A minibinder for a Leptospira PIN domain protein, mutation by mutation

A lone phenylalanine was the only aromatic residue at this site on a PIN domain-containing protein from Leptospira. It sat on a strand, among helices and loops that offered aliphatic side chains, charged groups and exposed backbone.

The target sequence: MKVYLSASFLVPLLQSDKKETIKNLLLTSIDSNTRFFTSVYSIHLVFTILGVVSAEKKKMILRNLEDLTDQIFPISMNEIRSELLLSEGLGLEQVSALNEGMDVFYHYGKDEFLNHPLLKIRNFLRETN

The starting binder, 63 residues long: MRESRLRFLYNLMASADDERKRAANRRVFASPEEILQFRDYLIRVGVPDVERWVEAIAEVLAQ

The two are predicted to dock like this:
């Protein structure tokens, strides 16, 4: 099972007040076939959301993201064109996940993503309630 | 198995209680070879309480 980790999921995983809850949910749901992926766009969004952090903290976060994932995808014009053509509210993260053949998209938040037949959305915020 | 994944799995399990650690050790490895790679990684890095980890892994392999 190929899992795309969105920025909305990654931010709370990196924060001390929600980290342990999300780690516990991950520990109960992963298996030997579970593989994690993200993209350079999601990493950019993570640092945008976190704001100002020390250079040492940035290095630690990047190392943790590289350890967590099997691959971090580049974003090409292909993804940008696909986002424009799909116009149905799919974001660039979801387009990247679809283009790379992901099975599941991890989210954490109150907002809902549009479902796609080929990409299941899992919202961890709903599982903590 | 890649060293980065072994490090991730250790960091994920290390904060869990013993019941969840045992369940994870049974579930996250595809073969005995992979769990032995995890054991060897823990020994090489010298994680806290490594003897307890090695014993728990031996119990999982015996099942």
């Amino acid at each position: 099972m190929k899992v795309y980790l969105s920025a909305s999921f990654l931010v709370p995983l990196l924060q001390s007040d929600k980290k342990e809850t999300i780690k516990n949910l991950l520990l109960t749901s992963i298996d030997s076939n579970t593989r994690f992926f993200t993209s350079v766009y999601s990493i950019h969004l993570v640092f945008t959301i976190l704001g100002v952090v020390s250079a040492e903290k940035k290095k630690m976060i990047l190392r943790n993201l590289e350890d967590l994932t099997d691959q971090i995808f580049p974003i090409s014009m292909n993804e940008i064109r696909s986002e424009l053509l799909l116009s149905e509210g799919l974001g660039l993260e979801q387009v990247s996940a679809l283009n790379e053949g992901m099975d599941v998209f991890y989210h954490y938040g109150k907002d809902e993503f549009l479902n796609h037949p080929l990409l299941k959305i899992r919202n961890f915020l709903r599982e903590t309630n | 198995m890649r060293e980065s994944r072994l490090r991730f799995l250790y960091n994920l399990m290390a904060s869990a209680d013993d019941e969840r650690k045992r369940a994870a050790n049974r579930r996250v490895f595809a073969s005995p070879e992979e769990i032995l790679q995890f054991r060897d990684y823990l020994i090489r890095v010298g994680v806290p309480d490594v003897e307890r980890w090695v014993e728990a892994i031996a119990e999982v392999l015996a099942q």

Every structure and outcome here came from computational prediction, and none was measured in the lab. Each round mutated the running best binder and was judged against it.

Round 1. Mutating arginine 2 to lysine and serine 4 to leucine was predicted to weaken binding greatly. The binder's Arg2, in the opening loop, had hydrogen bonded to the backbone of target Asp70, while Ser4, in the first helix, had rested against target Asp67. The variant could not be placed reliably. A bulky, greasy leucine may have suited that acidic neighbour poorly.

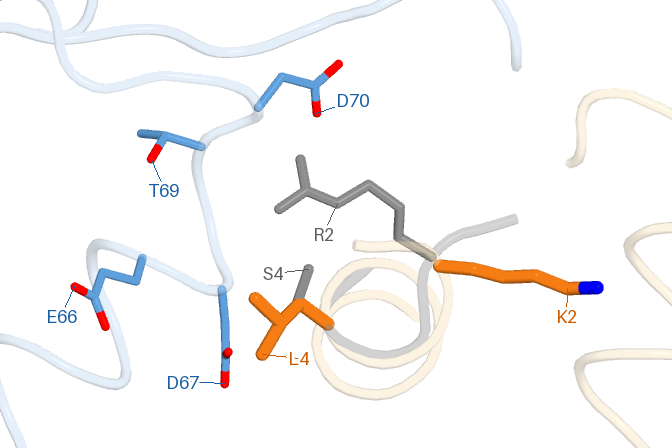
Serine 4 to leucine and arginine 2 to lysine are overlaid on the earlier pose near target Asp67 and Asp70, with old side chains gray, new ones orange and target residues blue. Each close-up shows one of several predicted models, with close polar atoms joined by dashes; the text follows the consensus of the predictions, so the two can differ.

Round 2. With arginine 2 to lysine and serine 4 to glycine, predicted engagement with the target intensified. Lys2 hydrogen bonded to the backbone of target Thr69, Gly4 only grazed Asp67, and the binder's Leu12 gained contact with target Ile30. Only position 4 distinguished this from the previous variant, so glycine was clearly preferred to leucine, perhaps because it let the helix settle closer. This became the running best.

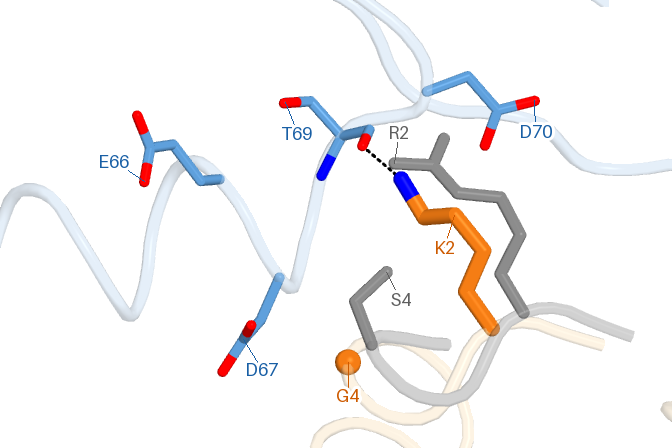
Arginine 2 to lysine and serine 4 to glycine are shown beside target Asp67, Thr69 and Asp70.

Round 3. The mutations were lysine 2 to glycine and arginine 5 to proline. The computed outcome was a steep decline. Arg5 had hydrogen bonded to the backbone of target Thr34 and lain against target Arg35 despite their like charges. No trustworthy complex emerged. Proline cannot donate that bond, and glycine removed the lysine side chain too, so either could have been responsible.

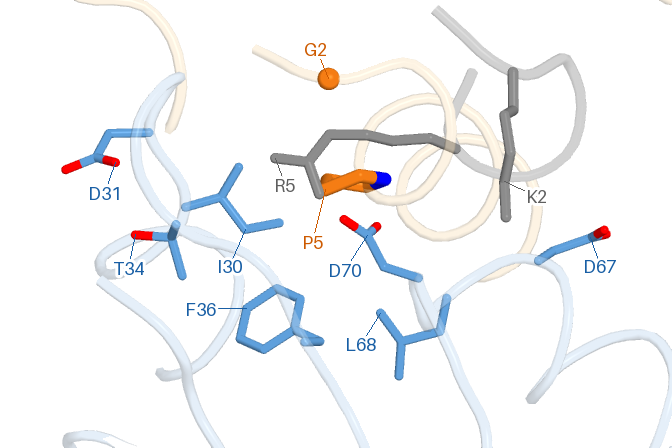
Arginine 5 to proline and lysine 2 to glycine appear with target Thr34, Phe36 and Asp70.

Round 4. Changing glycine 4 to tyrosine and methionine 13 to alanine sharply weakened modelled binding. These first-helix residues had only brushed target Asp67 and Leu27, respectively, and the variant's placement was uncertain. Together with the leucine result, this suggested little room at position 4, although losing the methionine may also have mattered.

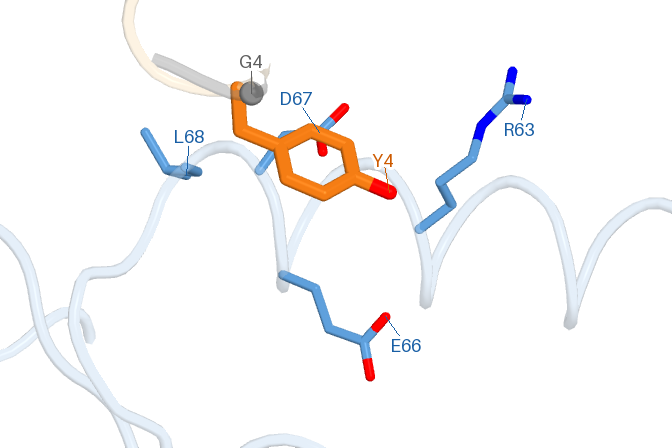
Glycine 4 to tyrosine is overlaid on the earlier pose near target Glu66 and Asp67.

Round 5. For the variant with arginine 5 to tyrosine and arginine 27 to leucine, predicted engagement faded badly. The binder's Arg27, in the second helix, had hydrogen bonded to the backbone of target Leu27 and Ile30 while lying against Thr28 and Asp31. A leucine side chain cannot make those bonds, and tyrosine might not have reproduced Arg5's bond to target Thr34. There was no dependable structure to tell these explanations apart.

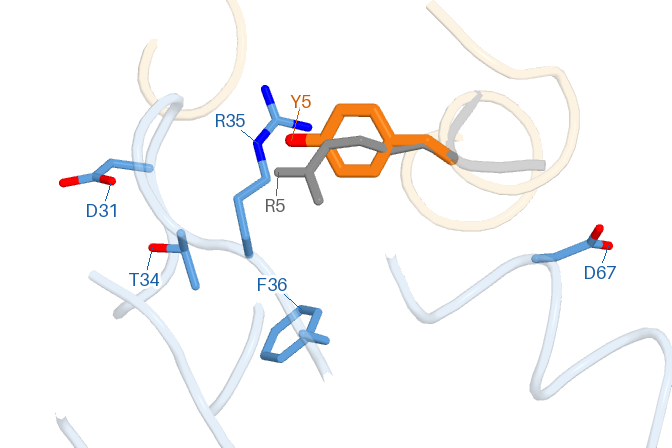
Arginine 5 to tyrosine is overlaid on the earlier pose beside target Thr34, Arg35 and Phe36.

Round 6. This round changed glycine 4 to serine, serine 15 to glycine and valine 50 to proline. Predicted binding fell heavily. The binder's Ser15, in a loop, had hydrogen bonded to target Glu20, and glycine has no hydroxyl to offer. Val50 had made no lasting target contact, but proline could have disrupted its helix, the fourth. The new arrangement was unresolved, and so was the cause.

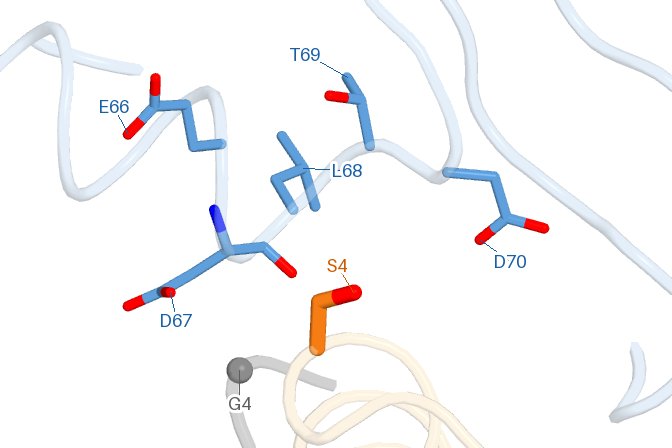
Glycine 4 to serine is shown with target Glu66, Asp67 and Leu68.

Round 7. Mutating glycine 4 to serine and alanine 24 to valine was expected to weaken binding severely. Ala24, in the second helix, had sat against target Leu27. Branched valine might have crowded that spot, and it favors helices less than alanine does. With no credible complex and serine also present, that remained a guess.

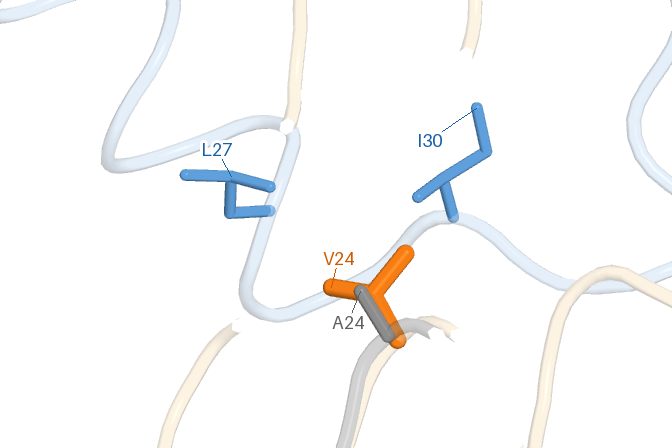
Alanine 24 to valine is shown beside target Leu27 and Ile30.

Round 8. With glycine 4 to serine and asparagine 11 to glycine, computed engagement faded drastically. Asn11 had made a backbone hydrogen bond with target Lys23. Glycine could in principle keep that bond, but might have loosened the first helix, and the variant found no clear position. Ser4 was common to rounds 6 through 8 and was never tried alone alongside Lys2, so it could have contributed each time.

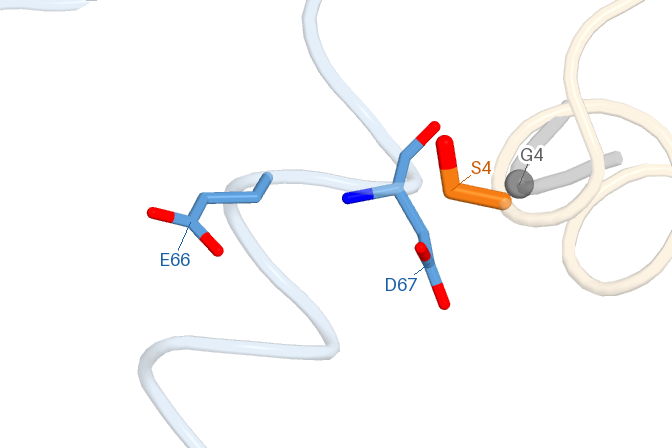
Glycine 4 to serine is overlaid on the earlier pose next to target Glu66 and Asp67.

Round 9. The binder received leucine 9 to tyrosine, arginine 27 to proline and phenylalanine 29 to valine. The result was a large predicted decline. Leu9 and Phe29 had only skimmed target Ile30 and Ser32, respectively, whereas Arg27 had bonded main chain to main chain with Ser32 on top of its other contacts. Proline there, removing the long side chain and straining the helix, seemed the likeliest cause, though no reliable model confirmed it.

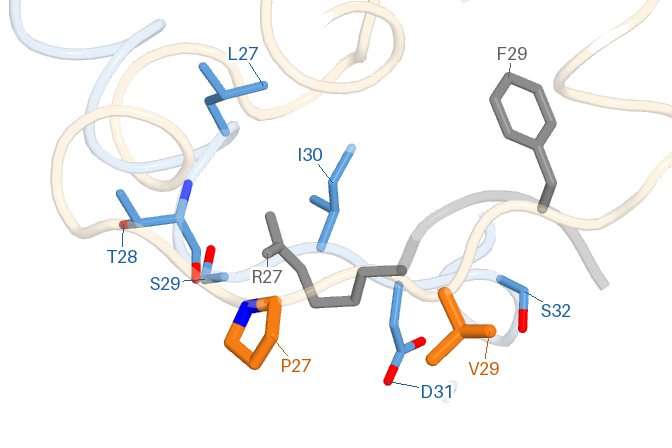
Arginine 27 to proline and phenylalanine 29 to valine are overlaid on the earlier pose along target Leu27 through Ser32.

Round 10. Changing arginine 20 to glutamine and valine 28 to phenylalanine greatly strengthened predicted binding. Both sat in the second helix. Val28 had touched target Ile30, while Phe28 spanned Leu27 and Ile30, and Gln20 settled against Leu27, which arginine had hardly reached. The binder's Phe8 also picked up Ile30, although Ser15 lost its bond to target Glu20. Fuller burial of this hydrophobic patch plausibly explained the gain, but neither mutation was isolated. Both entered the running best.

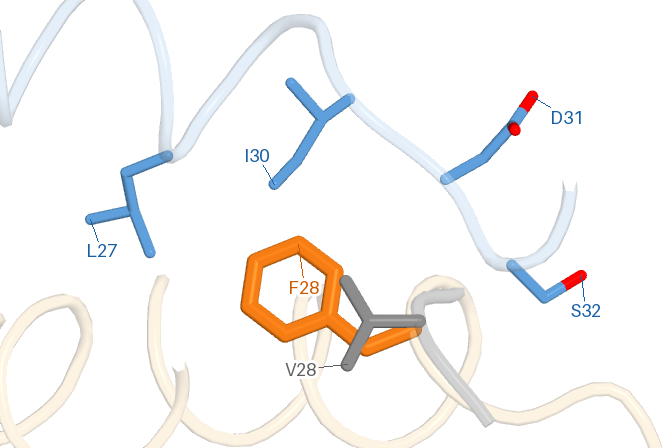
Valine 28 to phenylalanine is shown with target Leu27 and Ile30.

Round 11. The variant with arginine 27 to tryptophan and phenylalanine 28 to methionine saw its modelled engagement fade steeply. It had no convincing placement. Tryptophan probably could not copy arginine's hydrogen bonding to the backbone of target Leu27 and Ile30, and flexible methionine may have covered their side chains less well than a flat ring.

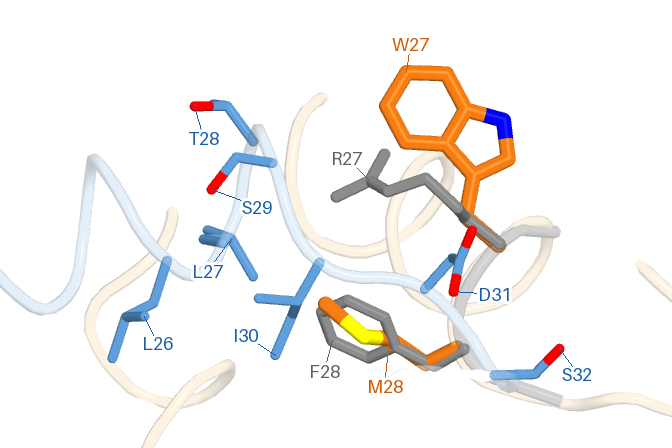
Arginine 27 to tryptophan and phenylalanine 28 to methionine appear beside target Leu27, Ile30 and Asp31.

Round 12. The mutations were leucine 12 to aspartate, phenylalanine 29 to leucine and alanine 30 to leucine. Computed binding dropped a long way. Leu12, in the first helix, had nestled among target Lys23, Leu26 and Leu27, while the two loop residues had merely grazed Ser32. The new contacts were unknown, but putting a carboxylate against leucines would probably have been costly.

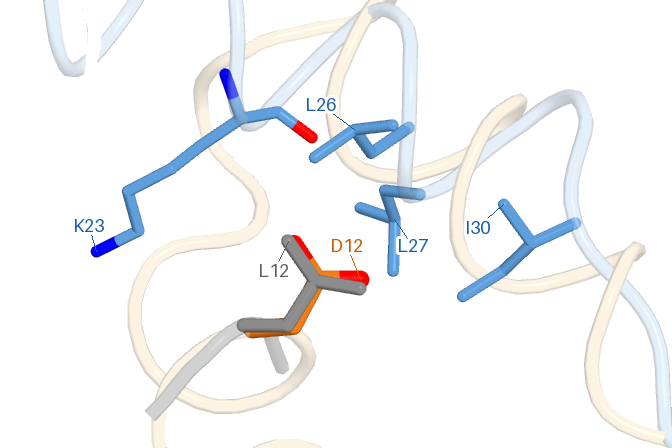
Leucine 12 to aspartate is overlaid on the earlier pose among target Lys23, Leu26 and Leu27.

Round 13. Mutating leucine 12 to glutamine and phenylalanine 28 to leucine was predicted to weaken binding greatly. Both original side chains had covered target Leu27, and no dependable complex formed without them. Glutamine is polar and leucine is smaller than phenylalanine, so each could have eroded the same hydrophobic contact.

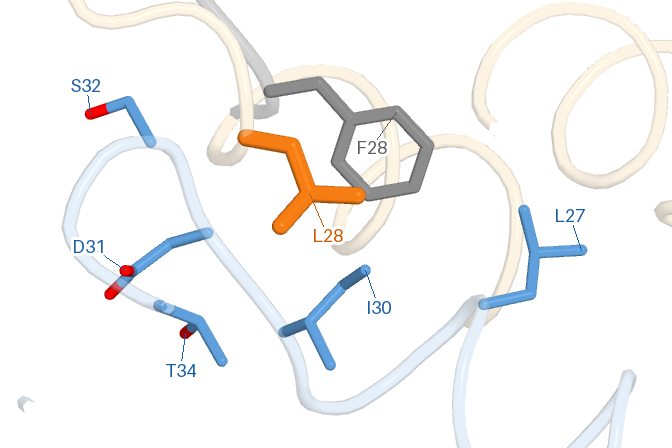
Phenylalanine 28 to leucine is overlaid on the earlier pose near target Leu27 and Ile30.

Round 14. With phenylalanine 8 to alanine, leucine 12 to methionine and methionine 13 to isoleucine, expected engagement faded sharply. Phe8 had reached from the first helix to target Ile30, Leu68 and Phe36, the site's lone aromatic. Alanine would presumably have left a hole there. The other mutations kept hydrophobic character, but without a trustworthy structure they could not be ruled out.

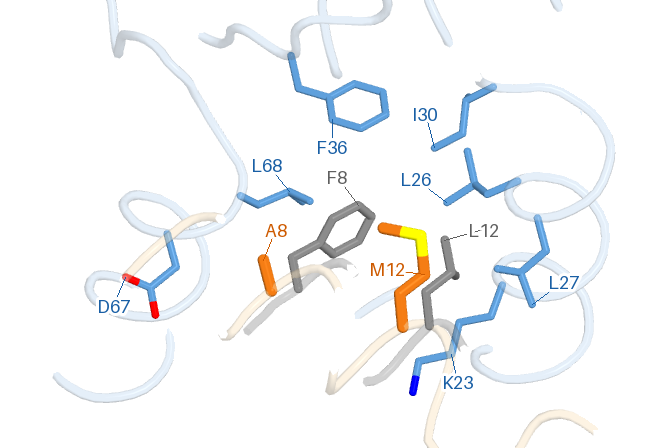
Leucine 12 to methionine and phenylalanine 8 to alanine appear with target Leu26, Leu27, Phe36 and Leu68.

Round 15. This round changed asparagine 11 to tyrosine, alanine 16 to tyrosine and phenylalanine 28 to methionine. The predicted outcome was a severe decline. Asn11 had bonded with target Lys23, and Ala16, in a loop, had lightly touched Leu27. The variant could not be positioned with confidence. The tyrosines may have crowded the interface, while methionine again replaced the ring over target Leu27 and Ile30.

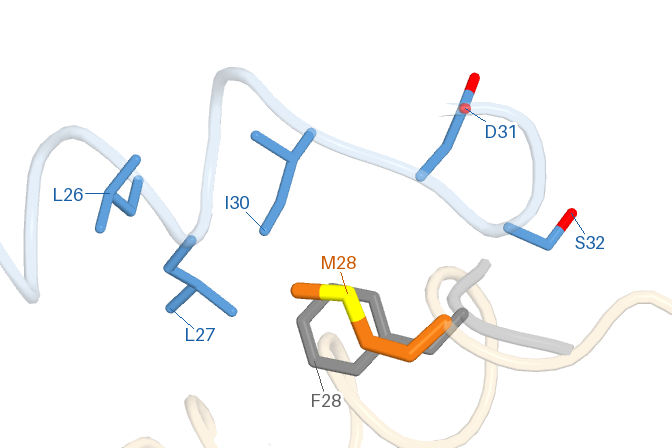
Phenylalanine 28 to methionine is shown beside target Leu26, Leu27 and Ile30.

Round 16. Changing lysine 2 to arginine, isoleucine 35 to leucine and alanine 56 to leucine strengthened modelled binding. By then Lys2 was hydrogen bonding to the backbone of target Glu66 and Thr69. Arg2 kept those bonds, added the backbone of Asp67 and formed a salt bridge with Asp70, as its broad, charged guanidinium group allows. Positions 35 and 56, in the third and fourth helices, had no persistent target contact before or after. Arginine was thus the likeliest contributor, though effects on the fold remained possible. All three mutations joined the running best.

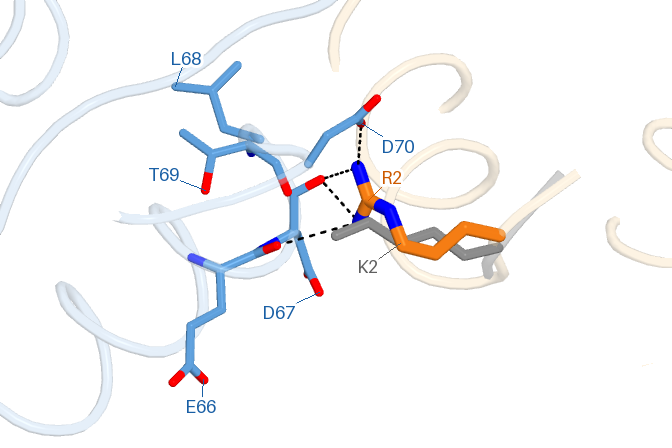
Lysine 2 to arginine is shown with target Glu66, Asp67, Thr69 and Asp70.

Round 17. For the variant with alanine 23 to glutamate and phenylalanine 28 to valine, predicted engagement faded. Val28 kept target Ile30 but no longer reached Leu27. The binder's Phe8 also lost Ile30, and its Gln20 lost Leu27. Binder position 23 stayed clear of the target either way, which suggested that the ring at 28 had been supporting neighbouring contacts as well as its own.

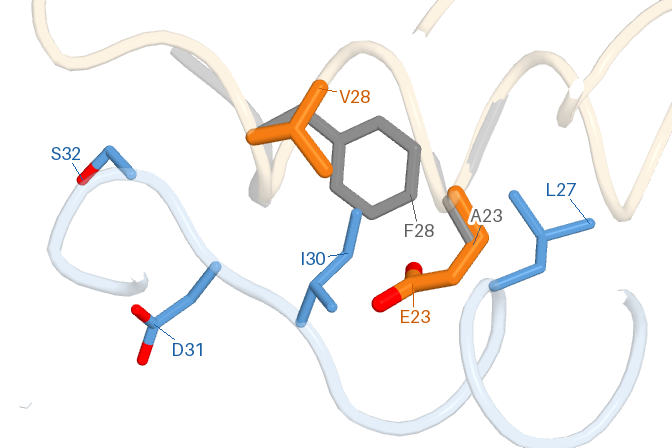
Phenylalanine 28 to valine and alanine 23 to glutamate appear with target Leu27 and Ile30.

Round 18. The binder received arginine 2 to methionine and phenylalanine 8 to tyrosine. Computed binding declined steeply. Met2 held no stable contact, giving up arginine's whole polar network. Tyr8 still met target Phe36 and Leu68 but not Ile30, perhaps because its hydroxyl fitted the nonpolar surroundings poorly. The binder's Gln20 and Arg27 also slipped off target Leu27 and Asp31, respectively. Each mutation's share of the loss was unknown.

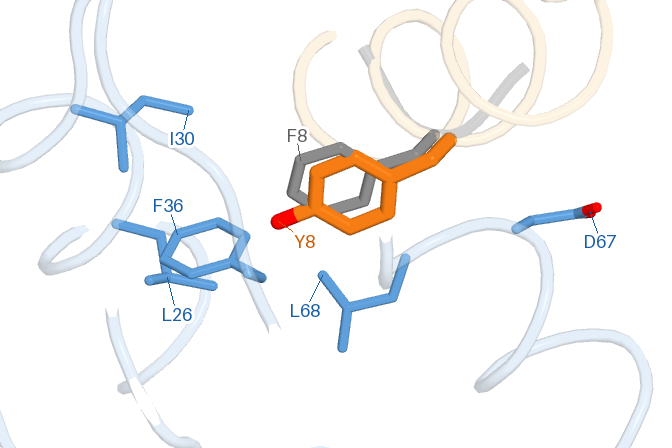
Phenylalanine 8 to tyrosine is shown among target Ile30, Phe36 and Leu68.

Round 19. Mutating glutamine 20 to arginine, phenylalanine 28 to valine and leucine 35 to isoleucine weakened predicted binding. Arg20 only brushed target Asn24 and Leu27, Val28 held just Ile30, and Ile35 stayed off the interface. The binder's Ala24 regained target Leu27, but Phe8 lost Ile30 and Arg7 no longer lay snugly against Asp67. As in round 17, valine appeared too small to cover the patch.

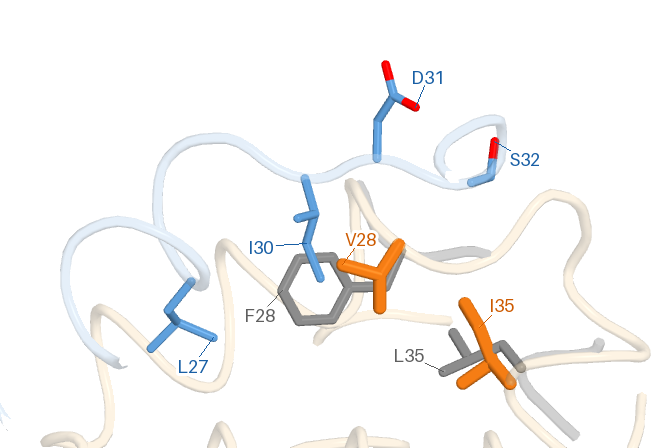
Phenylalanine 28 to valine and leucine 35 to isoleucine are shown with target Leu27 and Ile30.

The best design overall came from round 16, with far stronger predicted binding than the start and a confidently modelled interface. It carried serine 4 to glycine, arginine 20 to glutamine, valine 28 to phenylalanine, isoleucine 35 to leucine and alanine 56 to leucine, with position 2 back at arginine.

Its sequence: MREGRLRFLYNLMASADDEQKRAANRRFFASPEELLQFRDYLIRVGVPDVERWVELIAEVLAQ

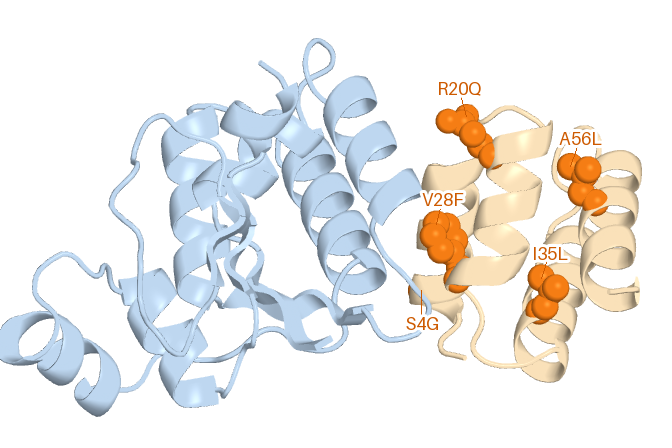
The whole final complex is shown with the target pale blue, the binder pale orange and side chains that differ from the start as orange spheres.

The predictions favored a hydrophobic centre on the binder: Phe8 against target Ile30, Phe36 and Leu68, Leu12 against Lys23, Leu26 and Leu27, and Phe28 across Leu27 and Ile30, with Gln20 alongside. Around it they favored arginines that reached the target's backbone, with Arg2 at the acidic stretch from Glu66 to Asp70, Arg5 at Thr34, and Arg27 at Leu27 and Ile30. The binder's Arg7, Asn11 and Ser15 completed the final rim at target Asp67, Lys23 and Glu20, respectively, and position 4 did best as glycine.

The predictions disfavored variants with bulk at binder position 4, polar residues at 12, replacements for either central phenylalanine, uncharged replacements for those arginines, or prolines in helices. Since mutations always came in groups, these preferences were inferences, firmest where the same pattern recurred, as at positions 4 and 28.